# Side-chain changes in a minibinder against a THUMP domain

The target was the THUMP domain of a probable tRNA sulfurtransferase from Natranaerobius thermophilus. Its binding site comprised an exposed strand, the loop leading into it and the neighbouring sheet surface, where hydrophobic and charged side chains lay close together.

Target sequence: TRVLDRVTRVFGIETVSPAVKVESDLEVIKKTALQVFKNHMDSISPQNQVSFKVDCRRADKLFSKNSMEMNQILGAHILDHVPGLKVDVKQPQILLQVEIREDGTYIFTEK

Starting binder, 87 residues: GKVDKLEKKILNLIDRATELYEKSKDEEAIYSIYVDGDENNHPLVVKKLSKKKRRILILNHLLKIYSKLYSKKEIKIAKKRILKKIQ

In silico complex, binder last:
């Protein structure tokens, strides 16, 4: 079993995070995810390099992009627009979460 | 006990949600909520309401989530205790 899965969601972690809800449209999601990420970056101490990960979940199976495609699209978009980042899939300093549902897409970060 | 732990978890989450709302100054709050033992996100939209009404709305949402993880008796007892504390 995977240790990372056990740390973040299932085993002993309760969280309440502020979220932004937008329509489930690729370009709207890209724009909003970037803004949510930038706002979070503004809330942490300045660093020369910050690690991050995008974790997209697709509860709406009718959305045209799967979770892997969305992780790649959003990750590349953020890397292209925010300097001083690197991707770290195991222990990111910033985890950007995107959940695509039938009623809309929820975008939020974790500490 | 088990009910004491549930009560503490719910009160902590209500307090965190209340703090987030008050910091944002927004008229409407949107929350992403995860609880121990359930991998699903349970989002909640809270409209502009009094602090007491918002906390009750959050309580009811959390009790619904936890009803899949705790017995009906445990939920009833926790609800009674929490309502007395957040009035």
């Amino acid at each position: 079993t995977r240790v990372l899965d056990r740390v973040t969601r299932v085993f002993g972690i309760e969280t309440v995070s502020p979220a932004v809800k937008v329509e489930s449209d690729l370009e709207v999601i890209k724009k909003t995810a970037l803004q949510v990420f930038k706002n979070h970056m503004d809330s942490i101490s300045p660093q020369n390099q910050v690690s991050f990960k995008v974790d997209c979940r697709r509860a709406d199976k009718l959305f045209s992009k799967n979770s892997m495609e969305m992780n790649q699209i959003l990750g590349a978009h953020i890397l292209d627009h925010v300097p001083g980042l690197k991707v770290d899939v195991k222990q990111p300093q910033i985890l950007l979460q995107v959940e695509i549902r039938e009623d809309g897409t929820y975008i939020f970060t974790e500490k | 006990g088990k009910v004491d732990k549930l009560e503490k978890k719910i009160l902590n989450l209500i307090d965190r949600a209340t703090e987030l709302y008050e910091k944002s100054k927004d008229e409407e709050a949107i929350y992403s909520i995860y609880v121990d033992g359930d991998e699903n996100n349970h989002p909640l939209v809270v409209k502009k309401l009094s602090k007491k009404k918002r906390r009750i709305l959050i309580l009811n949402h959390l009790l619904k989530i936890y009803s899949k993880l705790y017995s009906k008796k445990e939920i009833k007892i926790a609800k009674k205790r929490i309502l007395k504390k957040i009035q």

The binder's first strand paired with the target backbone at T15, S17 and A19, while its first helix lay against target residues from E14 to P18. Nothing was measured in a laboratory: the structures were predicted, and each effect was judged from the model's assessment of the interface.

## Round 1: N41R

Binder loop residue N41 hydrogen-bonded to and rested against target E99, while its backbone bonded to target R101. With arginine there, predicted affinity fell, and the starting design remained the running best. The variant could not be placed reliably on the target. One possible reason was that a positive charge sat poorly near target R57 and R101.

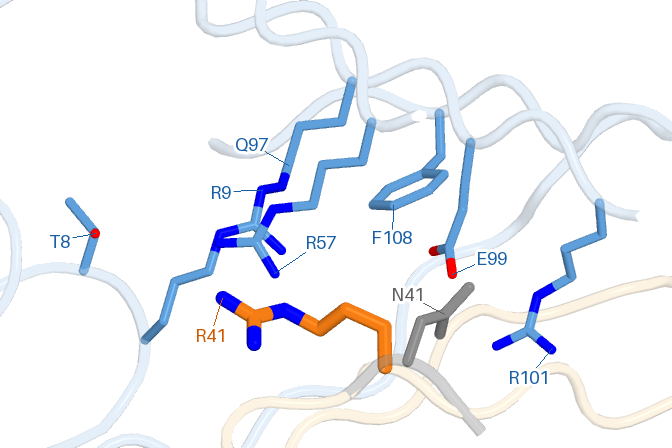
N41R laid onto the earlier pose near target R57, E99 and R101, with the old side chain gray, the new one orange and target residues blue. Only one of the repeated predictions is pictured each time, with dashes for its possible hydrogen bonds; a bond that most other predictions lack is treated as absent in the text.

## Round 2: D38N

D38, in the same binder loop, made no consistent contact with the target. Asparagine gave a far poorer predicted binder, with no dependable binding arrangement, and was not kept. Interface contacts did not explain the loss, though the aspartate may have mattered through its charge or by shaping the loop.

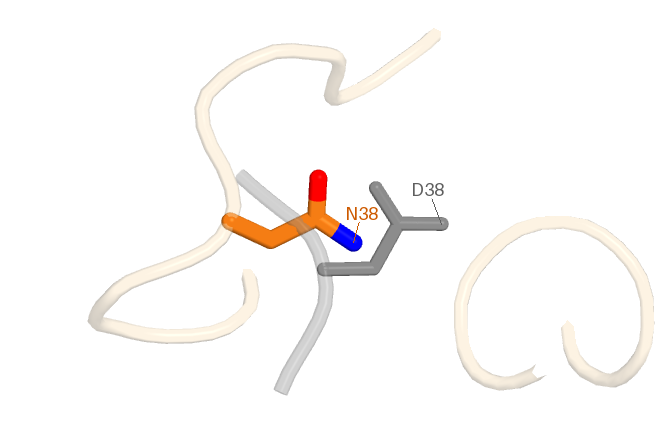
D38N, with no target residue near enough to be drawn.

## Round 3: D36E

Binder loop residue D36 touched target G12 and hydrogen-bonded to its backbone; its own backbone bonded to the similarly charged target E14. Lengthening it to glutamate left predicted affinity about the same, so aspartate stayed. The new side chain traded G12 for packing against target F11, perhaps an even exchange, while both the bond and the like-charge proximity to E14 persisted.

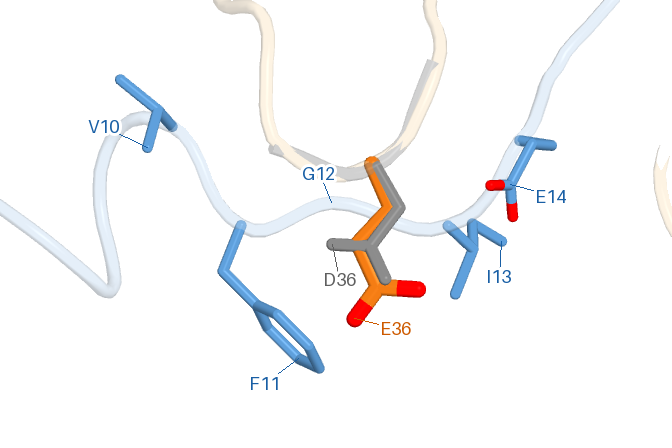
D36E beside target F11, G12 and E14.

## Round 4: Y34R

On the binder's first strand, Y34 hydrogen-bonded to target R9, lay against R9 and F108, and paired with the backbone of target T15. Predicted affinity rose with arginine, and this variant became the running best.

R34 kept the backbone pairing, formed a salt bridge with target E110 and hydrogen-bonded to target Q97, although it also approached the positive target R57. Elsewhere, binder Y31 met target P18 and binder N41 met target F108, while binder L13 lost target T15. The new polar contacts probably helped in this design, but removal of the ring and the shifts in packing could also have contributed.

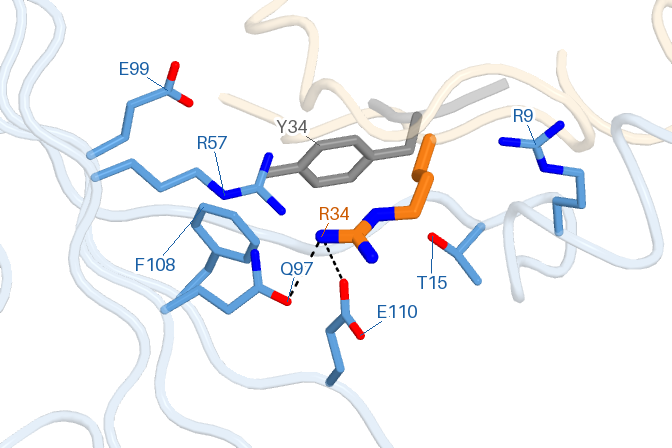
Y34R among target R9, T15, R57, Q97, F108 and E110.

## Round 5: R34Q

Glutamine next replaced binder R34, whose side chain reached target Q97 and E110. The result was a poorer predicted binder, and arginine was retained. Q34 held only the backbone bond to target T15, although binder L13 regained its contact with T15. At this stage, the design apparently drew some benefit from the arginine's polar contacts.

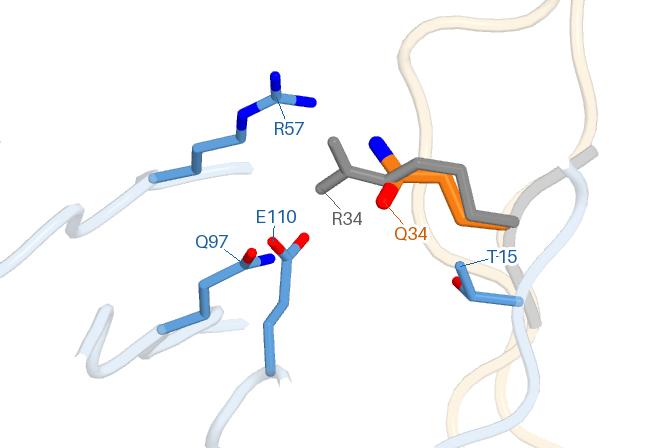
R34Q with target T15, R57, Q97 and E110.

## Round 6: A17V

A17, on the binder's first helix, only grazed target V16. Valine raised predicted affinity greatly and was carried forward. Its branched side chain packed against V16, suggesting that the added methyl groups filled a hydrophobic gap between the binder helix and the target strand.

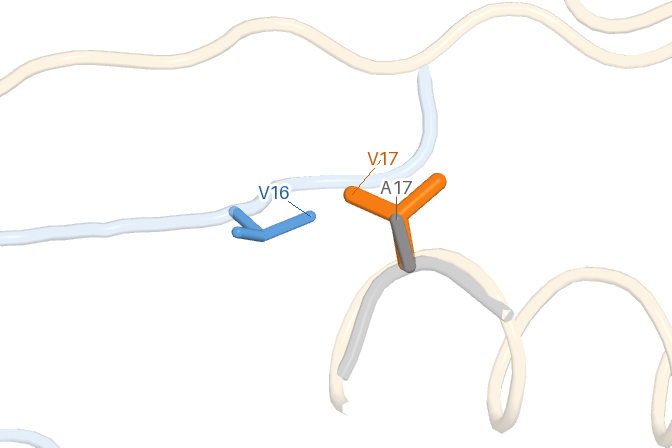
A17V beside target V16, with the old binder laid onto the new pose.

## Round 7: S32M

Binder strand residue S32 paired with the backbone of target S17 and touched target F108. The methionine variant was a better predicted binder and took over as the running best. M32 preserved those contacts and extended to target A19 and Y106. A long, flexible, nonpolar side chain probably covered this largely aromatic patch better than a short hydroxyl-bearing one.

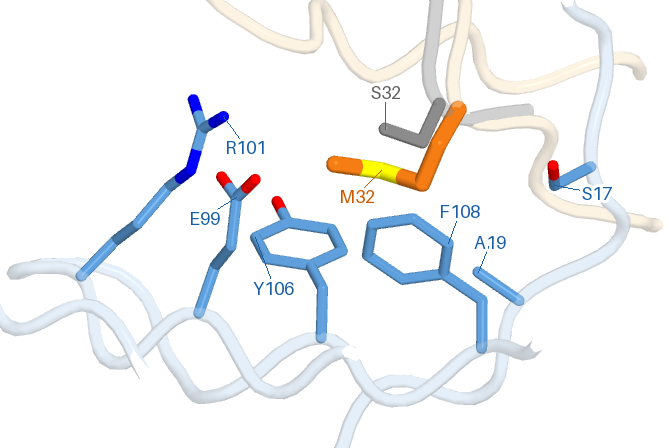
S32M with target S17, A19, Y106 and F108.

## Round 8: L13F

L13, on the binder's first helix, rested against target E14. Phenylalanine made little difference to predicted affinity and was not adopted. The ring touched target V16 as well as E14. Binder D36 replaced binder V35 against E14, and binder E39 lost its backbone bond to target R57, so gains and losses may have cancelled.

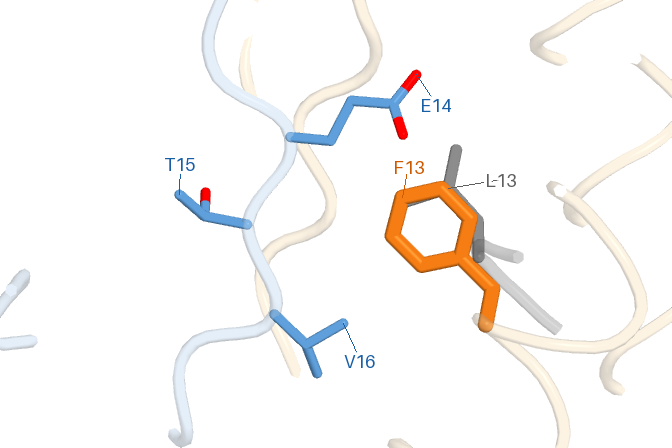
L13F alongside target E14, T15 and V16.

## Round 9: L20Y

Farther along that helix, binder L20 covered target V16 and P18. Predicted affinity held steady with tyrosine, leaving the running best unchanged. Y20 lay against the same residues, which suggested that leucine already supplied the useful hydrophobic surface.

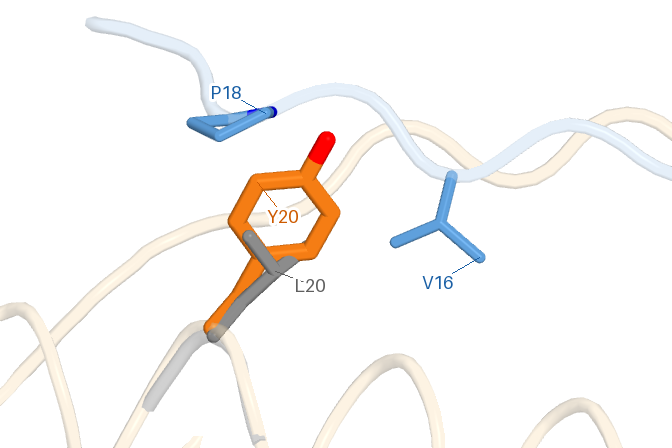
L20Y next to target V16 and P18.

## Round 10: R34S

In the running best, binder R34 paired with the backbone of target T15 and formed a salt bridge with target E110. Serine gave a comparable predicted binder, and arginine stayed.

S34 kept only the backbone bond, and binder N41 lost contact with target F108. The salt bridge was therefore dispensable here, despite the earlier fall with glutamine. Binder V17 and M32 may have made the interface less dependent on it, or serine may simply have fitted better than glutamine. The two changes were made in different designs, so these explanations could not be separated.

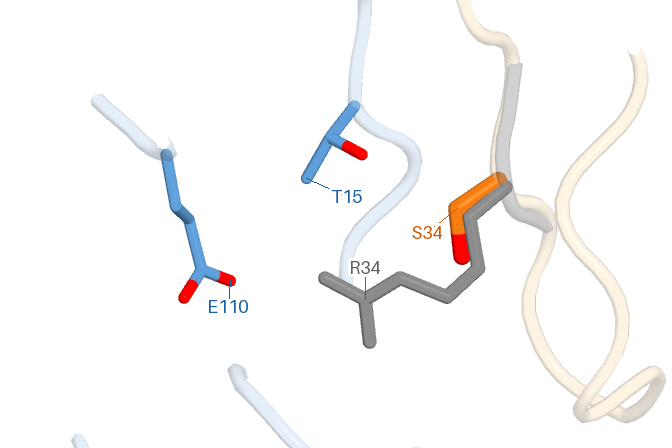
R34S with target T15 and E110.

## Round 11: I33V

I33, on the binder's pairing strand, leaned against target V16. Shortening it to valine scarcely moved predicted affinity, and isoleucine was kept. V33 only brushed target T15 and V16, and the backbone bond from binder E39 to target R57 disappeared. Other binder residues around V16 may have covered it well enough.

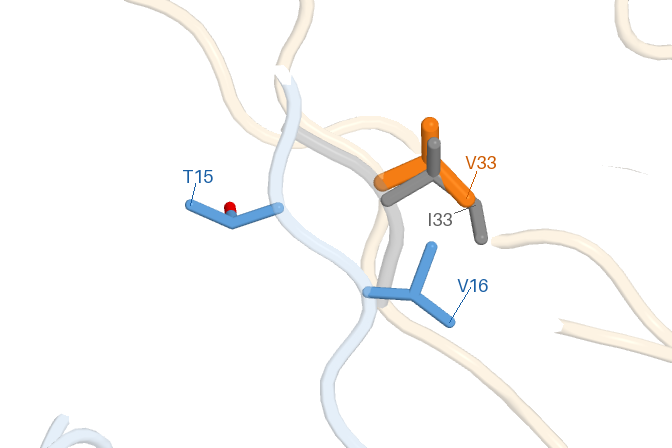
I33V near target T15 and V16.

## Round 12: R16W

Binder helix residue R16 hydrogen-bonded to the backbone of target E14 and touched target V16. The tryptophan variant was neither a better nor a poorer predicted binder and was set aside. Its ring lay against target T15 and V16 without the hydrogen bond, implying that the bond contributed little or that packing made up for it.

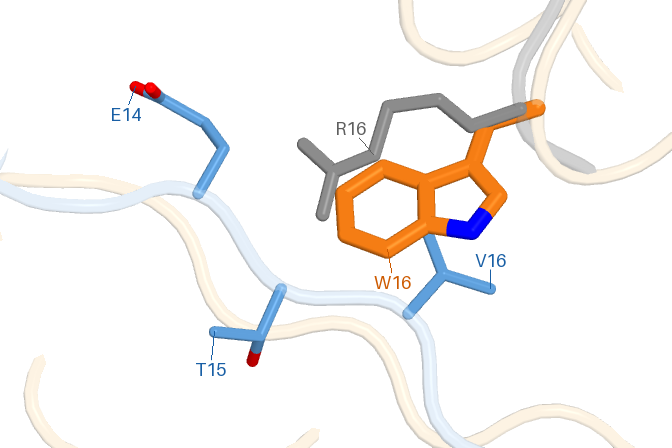
R16W beside target E14, T15 and V16.

## Round 13: E39Q

Binder loop residue E39 bonded to target R57 through its backbone. When glutamine removed the charge, predicted affinity stayed roughly level, and the running best stood. Q39 made only glancing contact with R57, so neither the charge nor that bond appeared important.

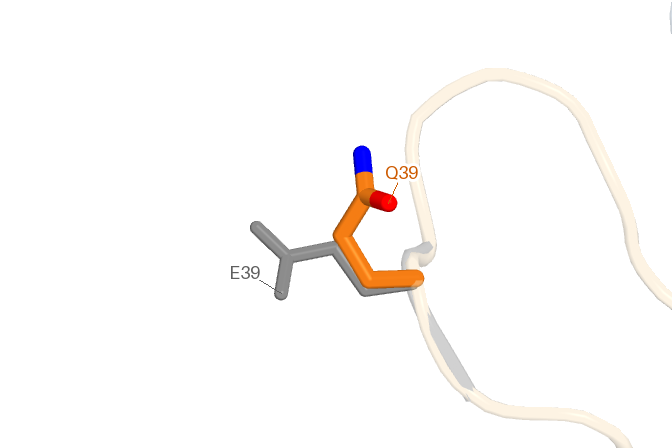
E39Q, with the old binder laid onto the new pose and no target residue close enough to be drawn.

## Round 14: N41F

Binder N41 hydrogen-bonded to target E99, touched E99 and F108, and bonded through its backbone to target R101. Phenylalanine brought no appreciable shift in predicted affinity and was not carried forward. F41 kept the backbone bond and spread across target Q97, E99, F108 and E110, perhaps offsetting the lost side-chain hydrogen bond. Tolerance of this ring suggested that arginine's earlier penalty owed more to charge than to size.

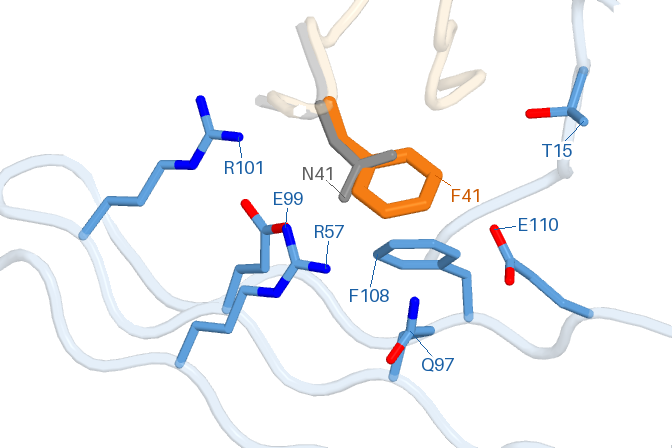
N41F among target Q97, E99, R101, F108 and E110.

## Round 15: E39W

Tryptophan replaced binder E39, whose only steady contact was its backbone bond to target R57. Predicted affinity was essentially unchanged, so glutamate remained. W39 kept that bond and added no contact, consistent with a side chain lying outside the interface.

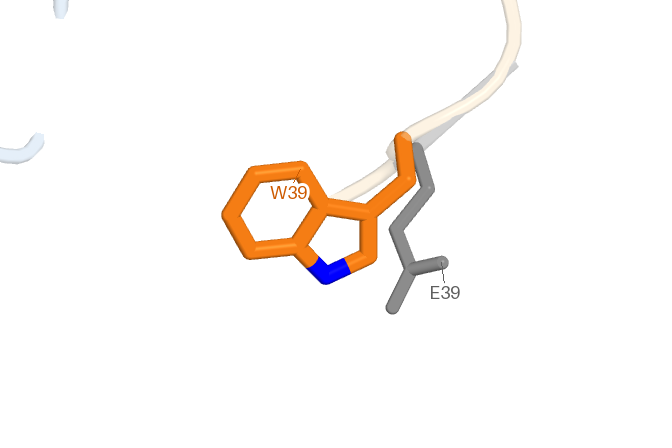
E39W, with no target residue near enough to appear.

## Round 16: R16K

Binder R16, which touched target V16 and bonded to the backbone of target E14, was changed to lysine. The two designs were similar predicted binders, and arginine was retained. K16 kept the charge and the V16 contact but lost the hydrogen bond, pointing to a minor role for that bond.

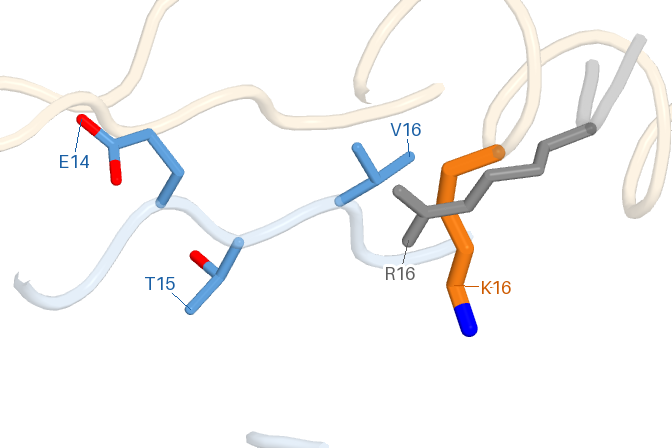
R16K near target E14, T15 and V16.

## Round 17: R16E

Glutamate reversed the charge of binder R16, beside its partners, target E14 and V16. Predicted affinity again changed little, and the running best stayed as it was. E16 still rested against target V16. Every residue tried here shared that contact, suggesting that some nonpolar surface sufficed, whatever the charge.

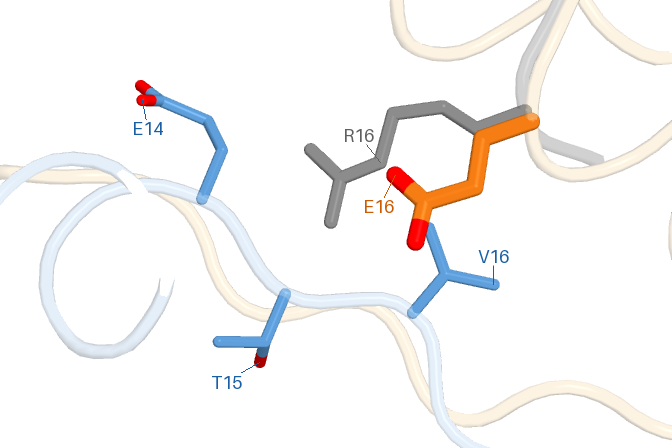
R16E alongside target E14, T15 and V16.

## The final design: A17V+S32M+Y34R

The best design overall carried A17V+S32M+Y34R. It was a far better predicted binder than the start, and its interface was modelled with confidence.

Final sequence: GKVDKLEKKILNLIDRVTELYEKSKDEEAIYMIRVDGDENNHPLVVKKLSKKKRRILILNHLLKIYSKLYSKKEIKIAKKRILKKIQ

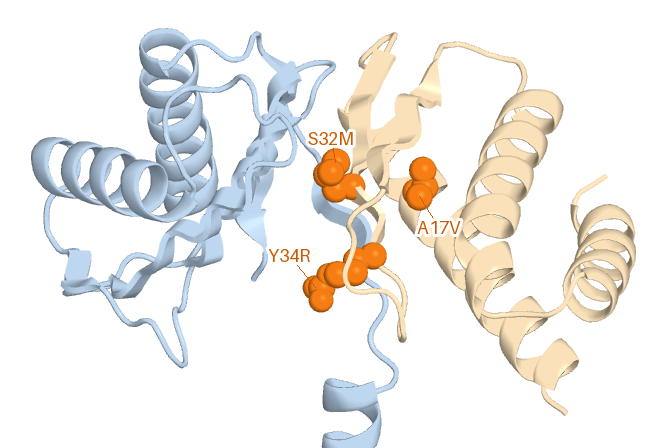
The whole final complex, with the target pale blue, the binder pale orange and the side chains that differed from the start as orange spheres.

## What the predictions favored

The predictions favored a binder strand paired through positions 30, 32 and 34 with target A19, S17 and T15, supported by hydrophobic packing. The clearest preferences were valine over alanine at binder position 17, against target V16, and methionine over serine at position 32, against target A19, Y106 and F108. Leucine sufficed at binder positions 13 and 20, where aromatic rings brought no predicted gain.

At binder position 34, arginine facing target E110 was favored over tyrosine and glutamine, although serine did about as well once V17 and M32 were present. Binder positions 16 and 39 accepted varied sizes and charges, and positions 33 and 36 tolerated conservative changes.

The other changes to avoid lay in the binder loop. Position 41 accepted asparagine or phenylalanine, but arginine lowered predicted affinity. At position 38, the predictions strongly favored keeping aspartate over asparagine, even though it had no steady contact with the target.